Design review of an antibody Fv against archaeal ribosomal protein uS10

The starting design is an antibody Fv whose loops sit across helix, strand and loop residues of archaeal uS10, a protein of the small ribosomal subunit. Every structure and every effect on binding described here comes from computation, not experiment.

Target: MEKARIILIGREVKQVENVCKQIVSVTGKTGAKYSGPIPLPTKQMKIVTRKSPDGEGTETWERWEMRIHKRIVDIDADERSLRQIMRIQVPDGVHIEIELTK

Starting design: VH: QVQLQQSGPRLVRPSQTLSLTCAISGDSISSSRVYWSWIRQSPSRGLEWLGRTAVKEFVRNDYAVSVKSRITVNPDTSRNQFTLQLNSVTPEDTALYYCARGPDLRGNGFPTYFDYWGQGTLVTVSS VL: QSALTQPASVSGSPGQSITISCTGTSSDVRYLAGINWYQQHPDKAPKVLLYEDTKRASGVSSRFSGSKSGNTASLTISGLQAEDQADYHCSSTTITKETVFGGGTKLTVL

Here is the predicted structure of the unmutated complex.
């Protein structure tokens, strides 16, 4: 059976984990087998922005750091499960990627 | 009212790079839950999606497998526009090129449809 | 072969109803997003009619309706009018985020 790897990426760990729970809940309803969620290493990113985004006054730059949380869930790639997963409402700041494997 | 205005050359020689620009008015390229796409149309292949970009906290791009090795879609937030670059073109790349906007209604990264389209640019690839 | 299959042409007389099909291949579960439908008149960009199988886009006449049964989506145009003569395209976005279009259907109003 074909497998789907669902990759979740986000800034807020609680949001990412909540989406993972929704995905697992779908598999419970459809009977699809799953593994995970498996946390992957947290990546830190540094972002440089203007301190005055409206452009007021002297241009200044600010650095801050953000953490990128990543989880994977592997499921059986059946139509019913994937269709329901594609209907999940996702909060801003969480990104879903799906990879299909043999 | 959202409008997409295309510009770029209409004739490109084989092996060169096809470059097109789509200027956005009535919306921002950085709008949340929106993707910006390039689509082309030819009599032999019909409508063919090439790629998309979204500017969120960082740029995200998806490309069609058929052109992934040759395509770049670049947002330009300062000019509120995005570009298509398609390298190493052949006569098979002759087509009517469109830019288009597509909403991400569920915020899950799966655009649903294209609600605004540019006027189209017929690009001919020949020597 | 296209991942979304449409008939090459359909025809109907004014006042009739016609249906255009869009079928995903049964061997490819990747086409699970909702089906979108576009109308395209000659020398014009496509205009979205329906999205998510059945939902009409803003400003689209209720003469256009959609349905989906199994692996086949359908666009139905009731009360056919001369201006409905156009090309009709279905599309979807796969779970790997590729957008695909059907081959298109030329509607001729007799």

H: and L: mark the binder's heavy and light chains, and unprefixed residues are the target's. Numbering is sequential along each chain, not by an antibody scheme.

H:Phe110 and L:Ile95 cover hydrophobic Met86 and Ile98. H:Arg33, H:Arg106, H:Asn108 and L:Lys97 hydrogen-bond to the target's backbone, while salt bridges join H:Arg33 to Asp92 and H:Glu57 to Arg11. Each step mutates the working design, the best so far.

1. H:p.Glu57Gln/L:p.Leu32Tyr replaces the glutamate paired with Arg11 and a leucine resting on Glu79 and Leu82. The pair is predicted to be binding-neutral and is not kept. The glutamine still touches Arg11 without the salt bridge, while the tyrosine also reaches Arg83 and Met86. Wider packing may offset the lost charge pair.

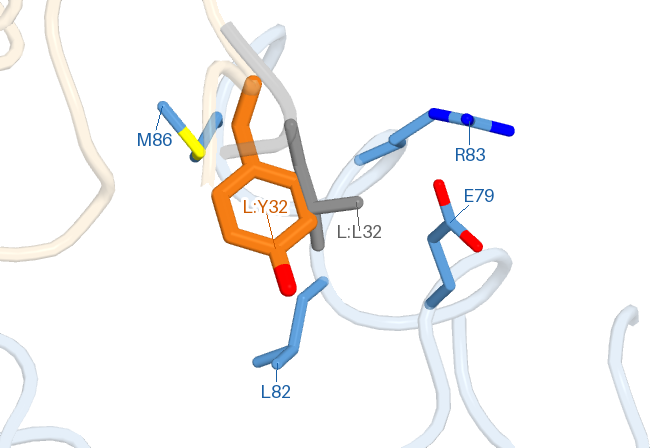
L:p.Leu32Tyr beside Glu79, Leu82, Arg83 and Met86, with the old side chain gray, the new one orange and target residues blue. Only one of the repeated predictions is pictured each time, with dashes for its possible hydrogen bonds; the discussion ignores those that don't recur across predictions.

2. H:p.Asn108Ile/L:p.Leu32Ile changes the same leucine and an asparagine that touches Val90 and hydrogen-bonds to the backbone of Met86 and Ile88. The result is likely a far poorer binder and is discarded. No reliable pose emerges, so the new contacts are unknown. Isoleucine's side chain cannot form the amide's hydrogen bonds, a plausible cause, though neither mutation is tested alone.

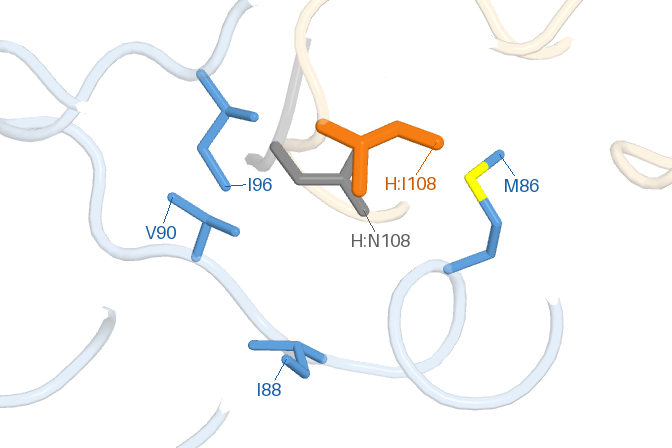
H:p.Asn108Ile with Met86, Ile88, Val90 and Ile96.

3. H:p.Arg60Met/L:p.Arg30Tyr removes one arginine that lies against and hydrogen-bonds to His95 and another that grazes Leu100. The modelled complex appears less stable, so the starting design stays. The methionine keeps the His95 packing without the hydrogen bond, and the tyrosine settles on Leu100. These contacts do not clearly explain the decline.

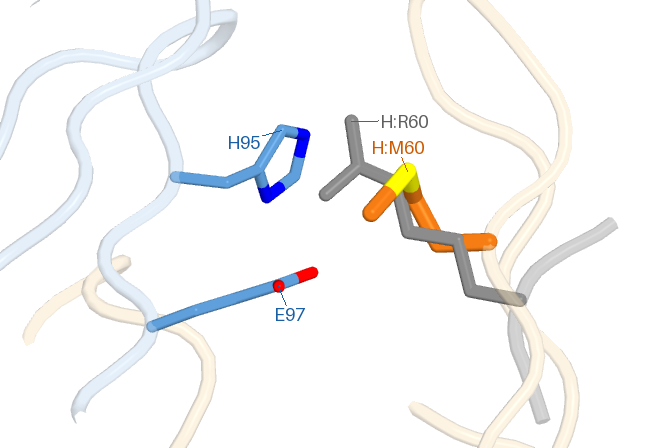
H:p.Arg60Met near His95 and Glu97.

4. H:p.Arg60Ala/L:p.Ile95Val shortens the arginine on His95 and the isoleucine on Met86, Ile98 and Leu100. Binding is expected to become tighter, and both mutations enter the working design. The alanine has no lasting contact, the valine keeps all three partners, and H:Phe58 now meets Ile9, Gly10 and Ile68. Removing the long arginine may let that nearby ring settle onto the strands.

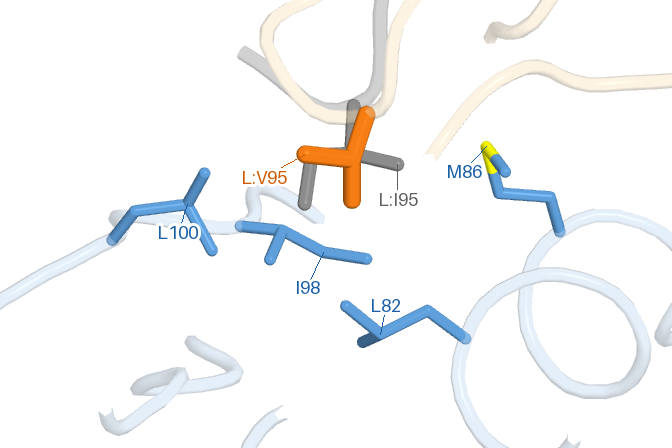
L:p.Ile95Val among Leu82, Met86, Ile98 and Leu100.

5. H:p.Pro103Lys/H:p.Pro111Ile replaces two CDR-H3 prolines, neither in steady contact with the target. The complex is predicted to form more readily, and both mutations are carried forward. The new residues make no steady contact either, so direct interactions do not explain the gain. Proline restricts the backbone, and the loop may fit better without that constraint.

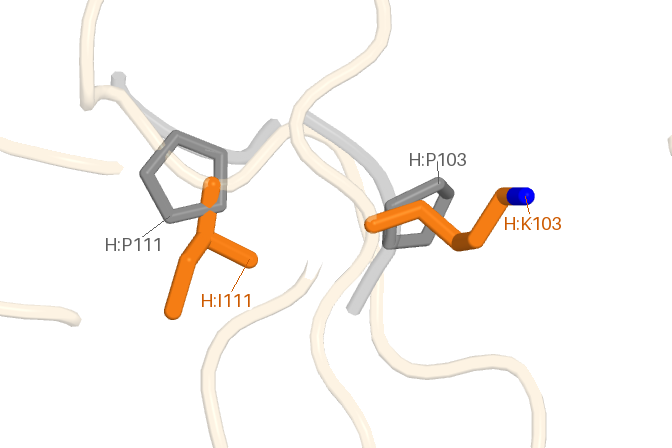
H:p.Pro103Lys/H:p.Pro111Ile, with no target residue close enough to draw.

6. L:p.Tyr31Leu/L:p.Val95Ile alters the valine on Met86, Ile98 and Leu100 and a CDR-L1 tyrosine, which by now covers Ala77, Glu79, Leu82 and Leu100 and hydrogen-bonds to Glu2 and the Ala77 backbone. The computed effect on binding is about neutral, and neither is kept. The leucine loses hold of the target while the isoleucine adds Leu82, so loss and gain may cancel.

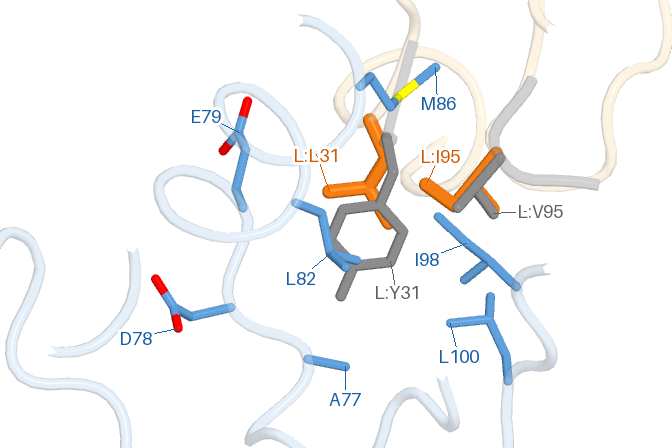
L:p.Tyr31Leu/L:p.Val95Ile with Ala77, Glu79, Leu82, Met86, Ile98 and Leu100.

7. H:p.Ser32Ile/H:p.Arg106Tyr changes a serine brushing Asp92 and an arginine that lies against Gln89 and like-charged Arg87, bonding to the Arg87 and Val90 backbones. This binder is likely on par with the working design and is set aside. The pose shifts, the isoleucine meets Asp92, and the tyrosine retains the Arg87 packing and the main-chain bond to Val90. Relief of charge repulsion may be offset by H:Asn108 losing Ile88 and Val90.

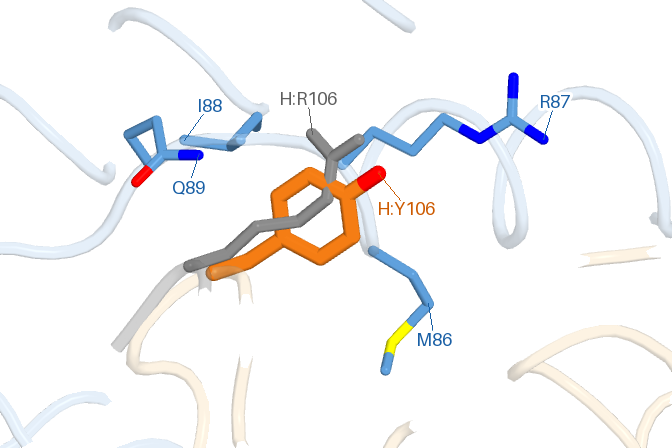
H:p.Arg106Tyr beside Met86, Arg87, Ile88 and Gln89.

8. H:p.Gly107Ile/L:p.Val95Phe enlarges a glycine skimming Val90 and Val94 and the valine on Met86, Ile98 and Leu100. The modelled complex appears about as stable, so the working design stands. The isoleucine reaches Asp92, the phenylalanine keeps the valine's partners, and H:Arg33 loses its bond to Val90. The extra bulk seems to be accommodated without net benefit.

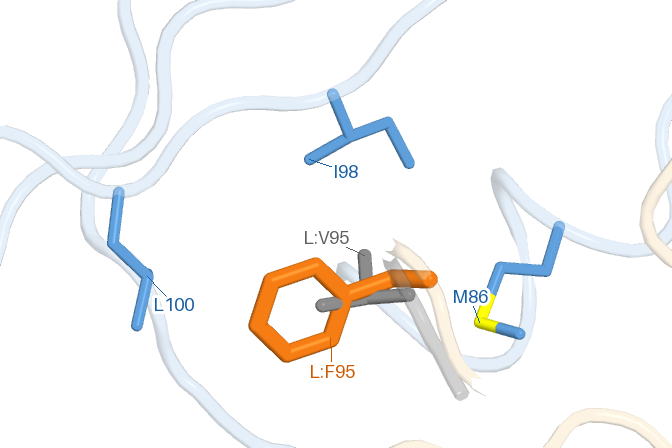
L:p.Val95Phe against Met86, Ile98 and Leu100.

9. H:p.Arg106Phe/L:p.Leu32Met replaces the arginine on Arg87 and Gln89 and a leucine that now has a backbone hydrogen bond with Arg83. Predicted binding is little different, and the pair is dropped. The phenylalanine preserves the packing and the Val90 bond, while the methionine only grazes Arg83 and Met86. The Val90 bond joins two backbones, which may explain why H:106 accepts different side chains.

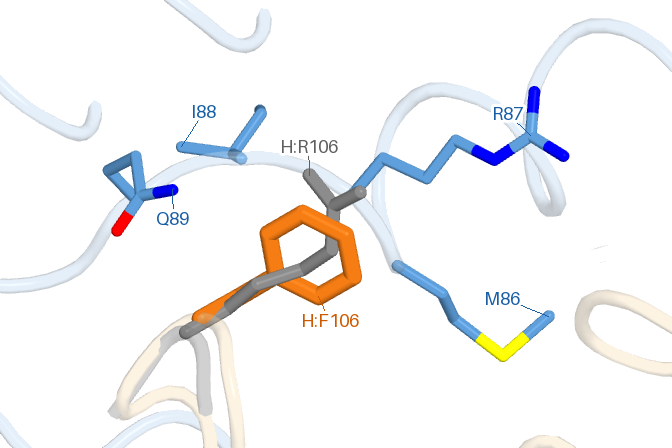
H:p.Arg106Phe beside Met86, Arg87, Ile88 and Gln89.

10. H:p.Ser32Lys/H:p.Arg33Phe changes the serine near Asp92 and the arginine that pairs with Asp92 and bonds to the Val90 backbone. The complex is expected to form about as readily, and neither mutation is retained. The phenylalanine hardly reaches Asp92, but the lysine takes over the salt bridge. Either CDR-H1 position can apparently supply the positive charge.

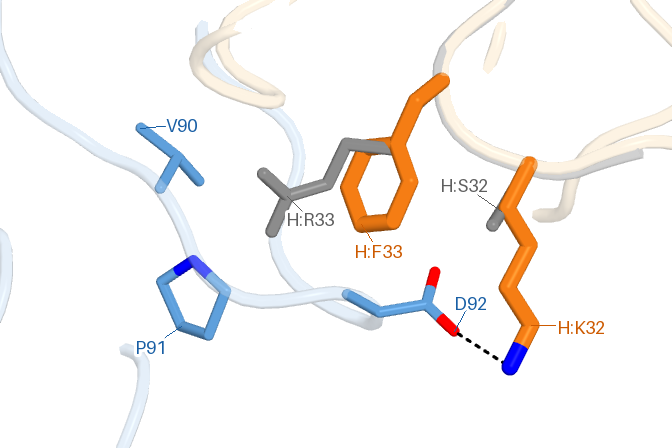
H:p.Ser32Lys/H:p.Arg33Phe near Val90, Pro91 and Asp92.

11. H:p.Arg33Leu/H:p.Phe110Leu removes that same arginine and the ring covering Met86 and Ile98. The pair is predicted to disfavor binding and is rejected. The leucines make only glancing contact, with Asp92 and Met86 respectively, the pose shifts, and H:Asn108 loses its bond to Ile88. Since H:Lys56 picks up the Asp92 salt bridge, lost aromatic packing may be the larger cost, although it is not isolated.

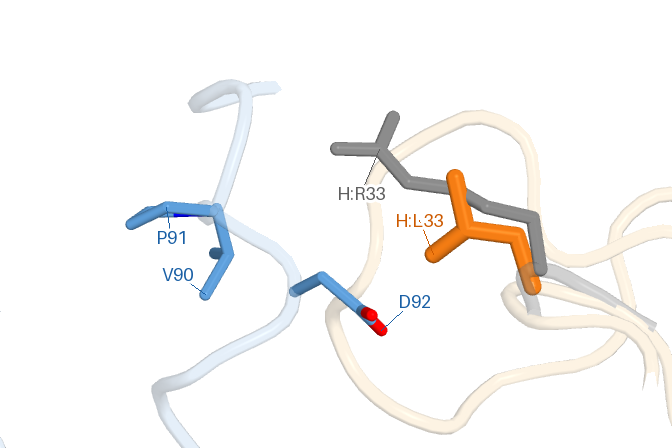
H:p.Arg33Leu near Val90, Pro91 and Asp92.

12. H:p.Gly102Ala/L:p.Val95Ile changes a CDR-H3 glycine with no lasting target contact and the valine on Met86, Ile98 and Leu100. The result is likely a better binder and becomes the working design. The restored isoleucine adds Leu82. The alanine stays off the target, but Arg87 gains packing from H:Ile111 and a backbone hydrogen bond with L:Ala33. Fuller hydrophobic coverage and a steadier loop could both contribute.

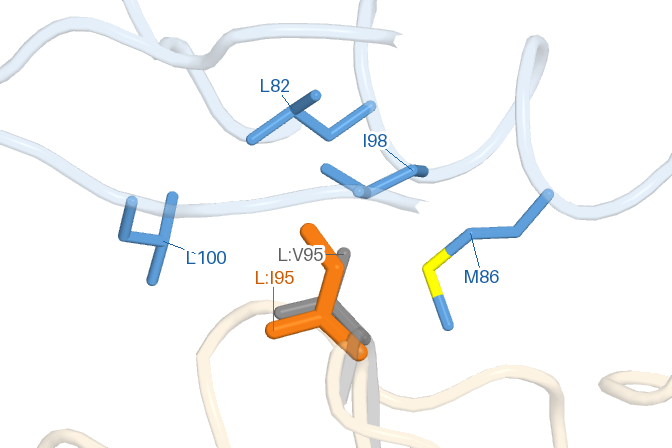
L:p.Val95Ile among Leu82, Met86, Ile98 and Leu100.

13. H:p.Phe58Ile/L:p.Ile95Thr trims the ring spanning Ile9, Gly10, Arg11, Ile68 and His95 and the isoleucine on Leu82, Met86, Ile98 and Leu100. The modelled complex appears about as stable, and the pair is not adopted. H:Ile58 keeps Ile9, Gly10 and His95, and the threonine keeps Met86 and Ile98. The surviving contacts may be the ones that matter most.

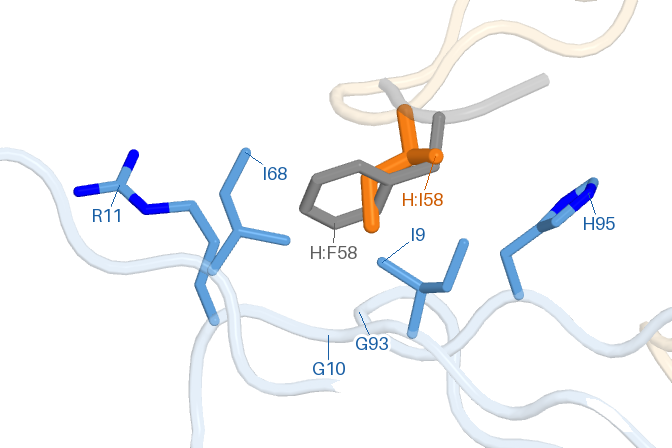
H:p.Phe58Ile with Ile9, Gly10, Arg11, Ile68 and His95.

14. H:p.Val59Ser/L:p.Ala33Glu replaces a valine resting on His95 and the alanine sharing a backbone hydrogen bond with Arg87. Binding is expected to be much the same, so the working design holds. The glutamate forms salt bridges with Arg83 and Arg87 and touches Met86, while the serine nearly loses His95. Reduced packing and the cost of taking charges out of water may absorb the gain.

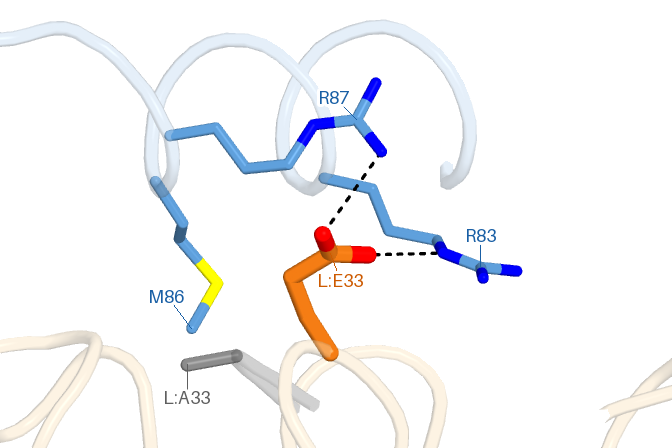
L:p.Ala33Glu beside Arg83, Met86 and Arg87.

15. L:p.Arg30Gly/L:p.Tyr31Leu removes an arginine with a salt bridge to Glu2 and a backbone bond with Arg83, plus the tyrosine on Glu79, Leu82 and Leu100. The complex is predicted to form about as readily, and the pair is left out. Neither new residue holds a contact, though L:Leu32 now meets Met86. This part of CDR-L1 may contribute less than its contacts suggest.

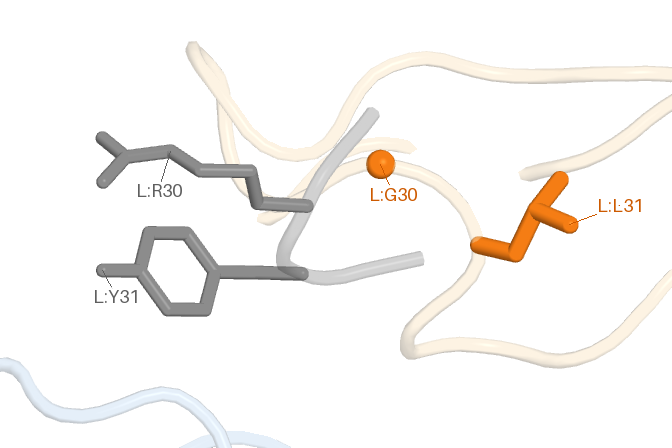
L:p.Arg30Gly/L:p.Tyr31Leu, with the old binder laid onto the new pose and no target residue close enough to draw.

16. L:p.Tyr31Phe/L:p.Lys97Arg alters the same tyrosine and a lysine that pairs with Glu97 and bonds to the Ile96 backbone. The pair is computed to be binding-neutral and is not kept. The phenylalanine retains the tyrosine's packing and adds Ala77, while the arginine keeps the salt bridge but not the backbone bond. Conserving ring and charge probably explains the similar result.

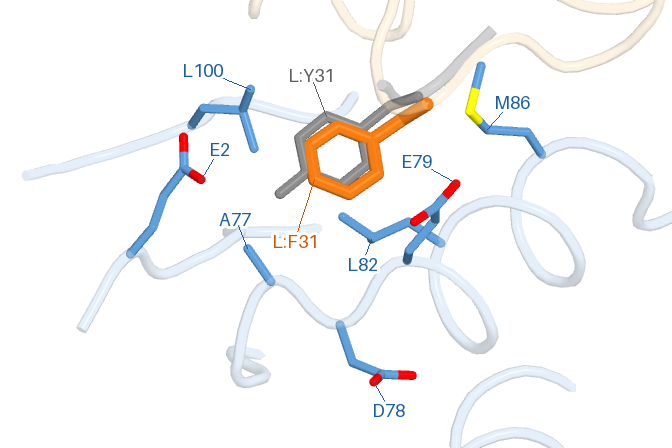
L:p.Tyr31Phe with Glu2, Ala77, Glu79, Leu82 and Leu100.

17. H:p.Asn108Phe/L:p.Tyr31Met changes that tyrosine again, along with the asparagine bonded to the Met86 and Ile88 backbone. This is likely a poorer binder and is discarded. The methionine makes no steady contact, while the phenylalanine lies against Ile85, Met86, Val90, Ile96 and Ile98. Losing L:Tyr31 is tolerated in steps 6 and 15, which suggests that hydrophobic packing fails to replace the asparagine's hydrogen bonds.

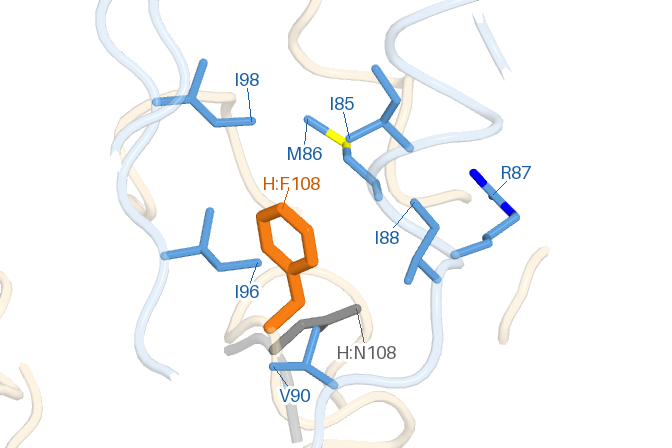
H:p.Asn108Phe among Ile85, Met86, Ile88, Val90, Ile96 and Ile98.

18. H:p.Asn108Tyr/L:p.Ile95Tyr replaces the same asparagine and the isoleucine on Leu82, Met86, Ile98 and Leu100. The modelled complex appears far less stable, and the pair is rejected. H:Tyr108 bonds to the backbone of Ile85, Met86 and Arg87 but not Ile88, and L:Tyr95 retains only Leu100. Hydrogen bonds from a bulky ring may not reproduce the asparagine's fit, and lost CDR-L3 packing may add to the cost.

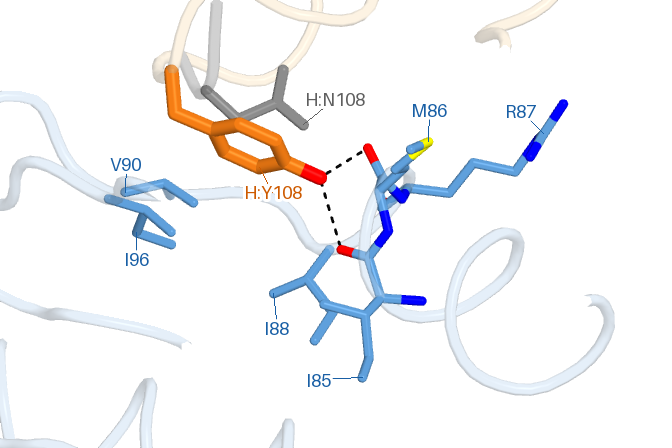
H:p.Asn108Tyr among Ile85, Met86, Arg87, Ile88, Val90 and Ile96.

The best design comes from step 12 and carries H:p.Arg60Ala/H:p.Gly102Ala/H:p.Pro103Lys/H:p.Pro111Ile, with the light chain back at its starting sequence. It is predicted to bind far better than the start, and its interface is modelled with confidence.

Final design: VH: QVQLQQSGPRLVRPSQTLSLTCAISGDSISSSRVYWSWIRQSPSRGLEWLGRTAVKEFVANDYAVSVKSRITVNPDTSRNQFTLQLNSVTPEDTALYYCARAKDLRGNGFITYFDYWGQGTLVTVSS VL: QSALTQPASVSGSPGQSITISCTGTSSDVRYLAGINWYQQHPDKAPKVLLYEDTKRASGVSSRFSGSKSGNTASLTISGLQAEDQADYHCSSTTITKETVFGGGTKLTVL

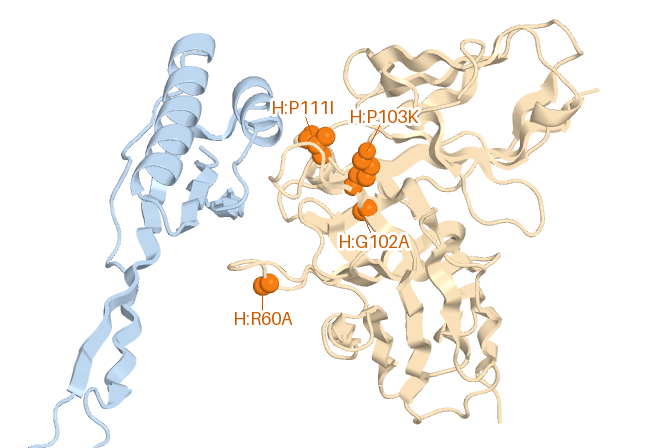
The whole final complex, with the target pale blue, the binder pale orange and side chains that differ from the start as orange spheres.

The predictions favor a binder that combines hydrogen bonds to the backbone between Met86 and Val90 with hydrophobic cover over Met86 and Ile98. That points to a compact, polar asparagine at H:108, an aromatic ring at H:110, and isoleucine at L:95, where valine, phenylalanine and threonine also preserve the central contacts. Around this core, the models keep positive charges facing Asp92 from CDR-H1 and Glu97 from L:97, and a hydrophobic side chain at H:58 on Ile9 and Gly10.

They also favor alanine at H:60 and H:102 and replacement of the CDR-H3 prolines, changes that seem to act mostly indirectly. Extra contacts from CDR-L1 or aromatic rings at H:106 bring no evident gain. The changes to avoid are bulky or hydrophobic replacements for H:Asn108 and those that reduce cover over Met86 and Ile98, such as leucine at H:110 or tyrosine at L:95. Because every step pairs two mutations, each single-position preference remains an inference.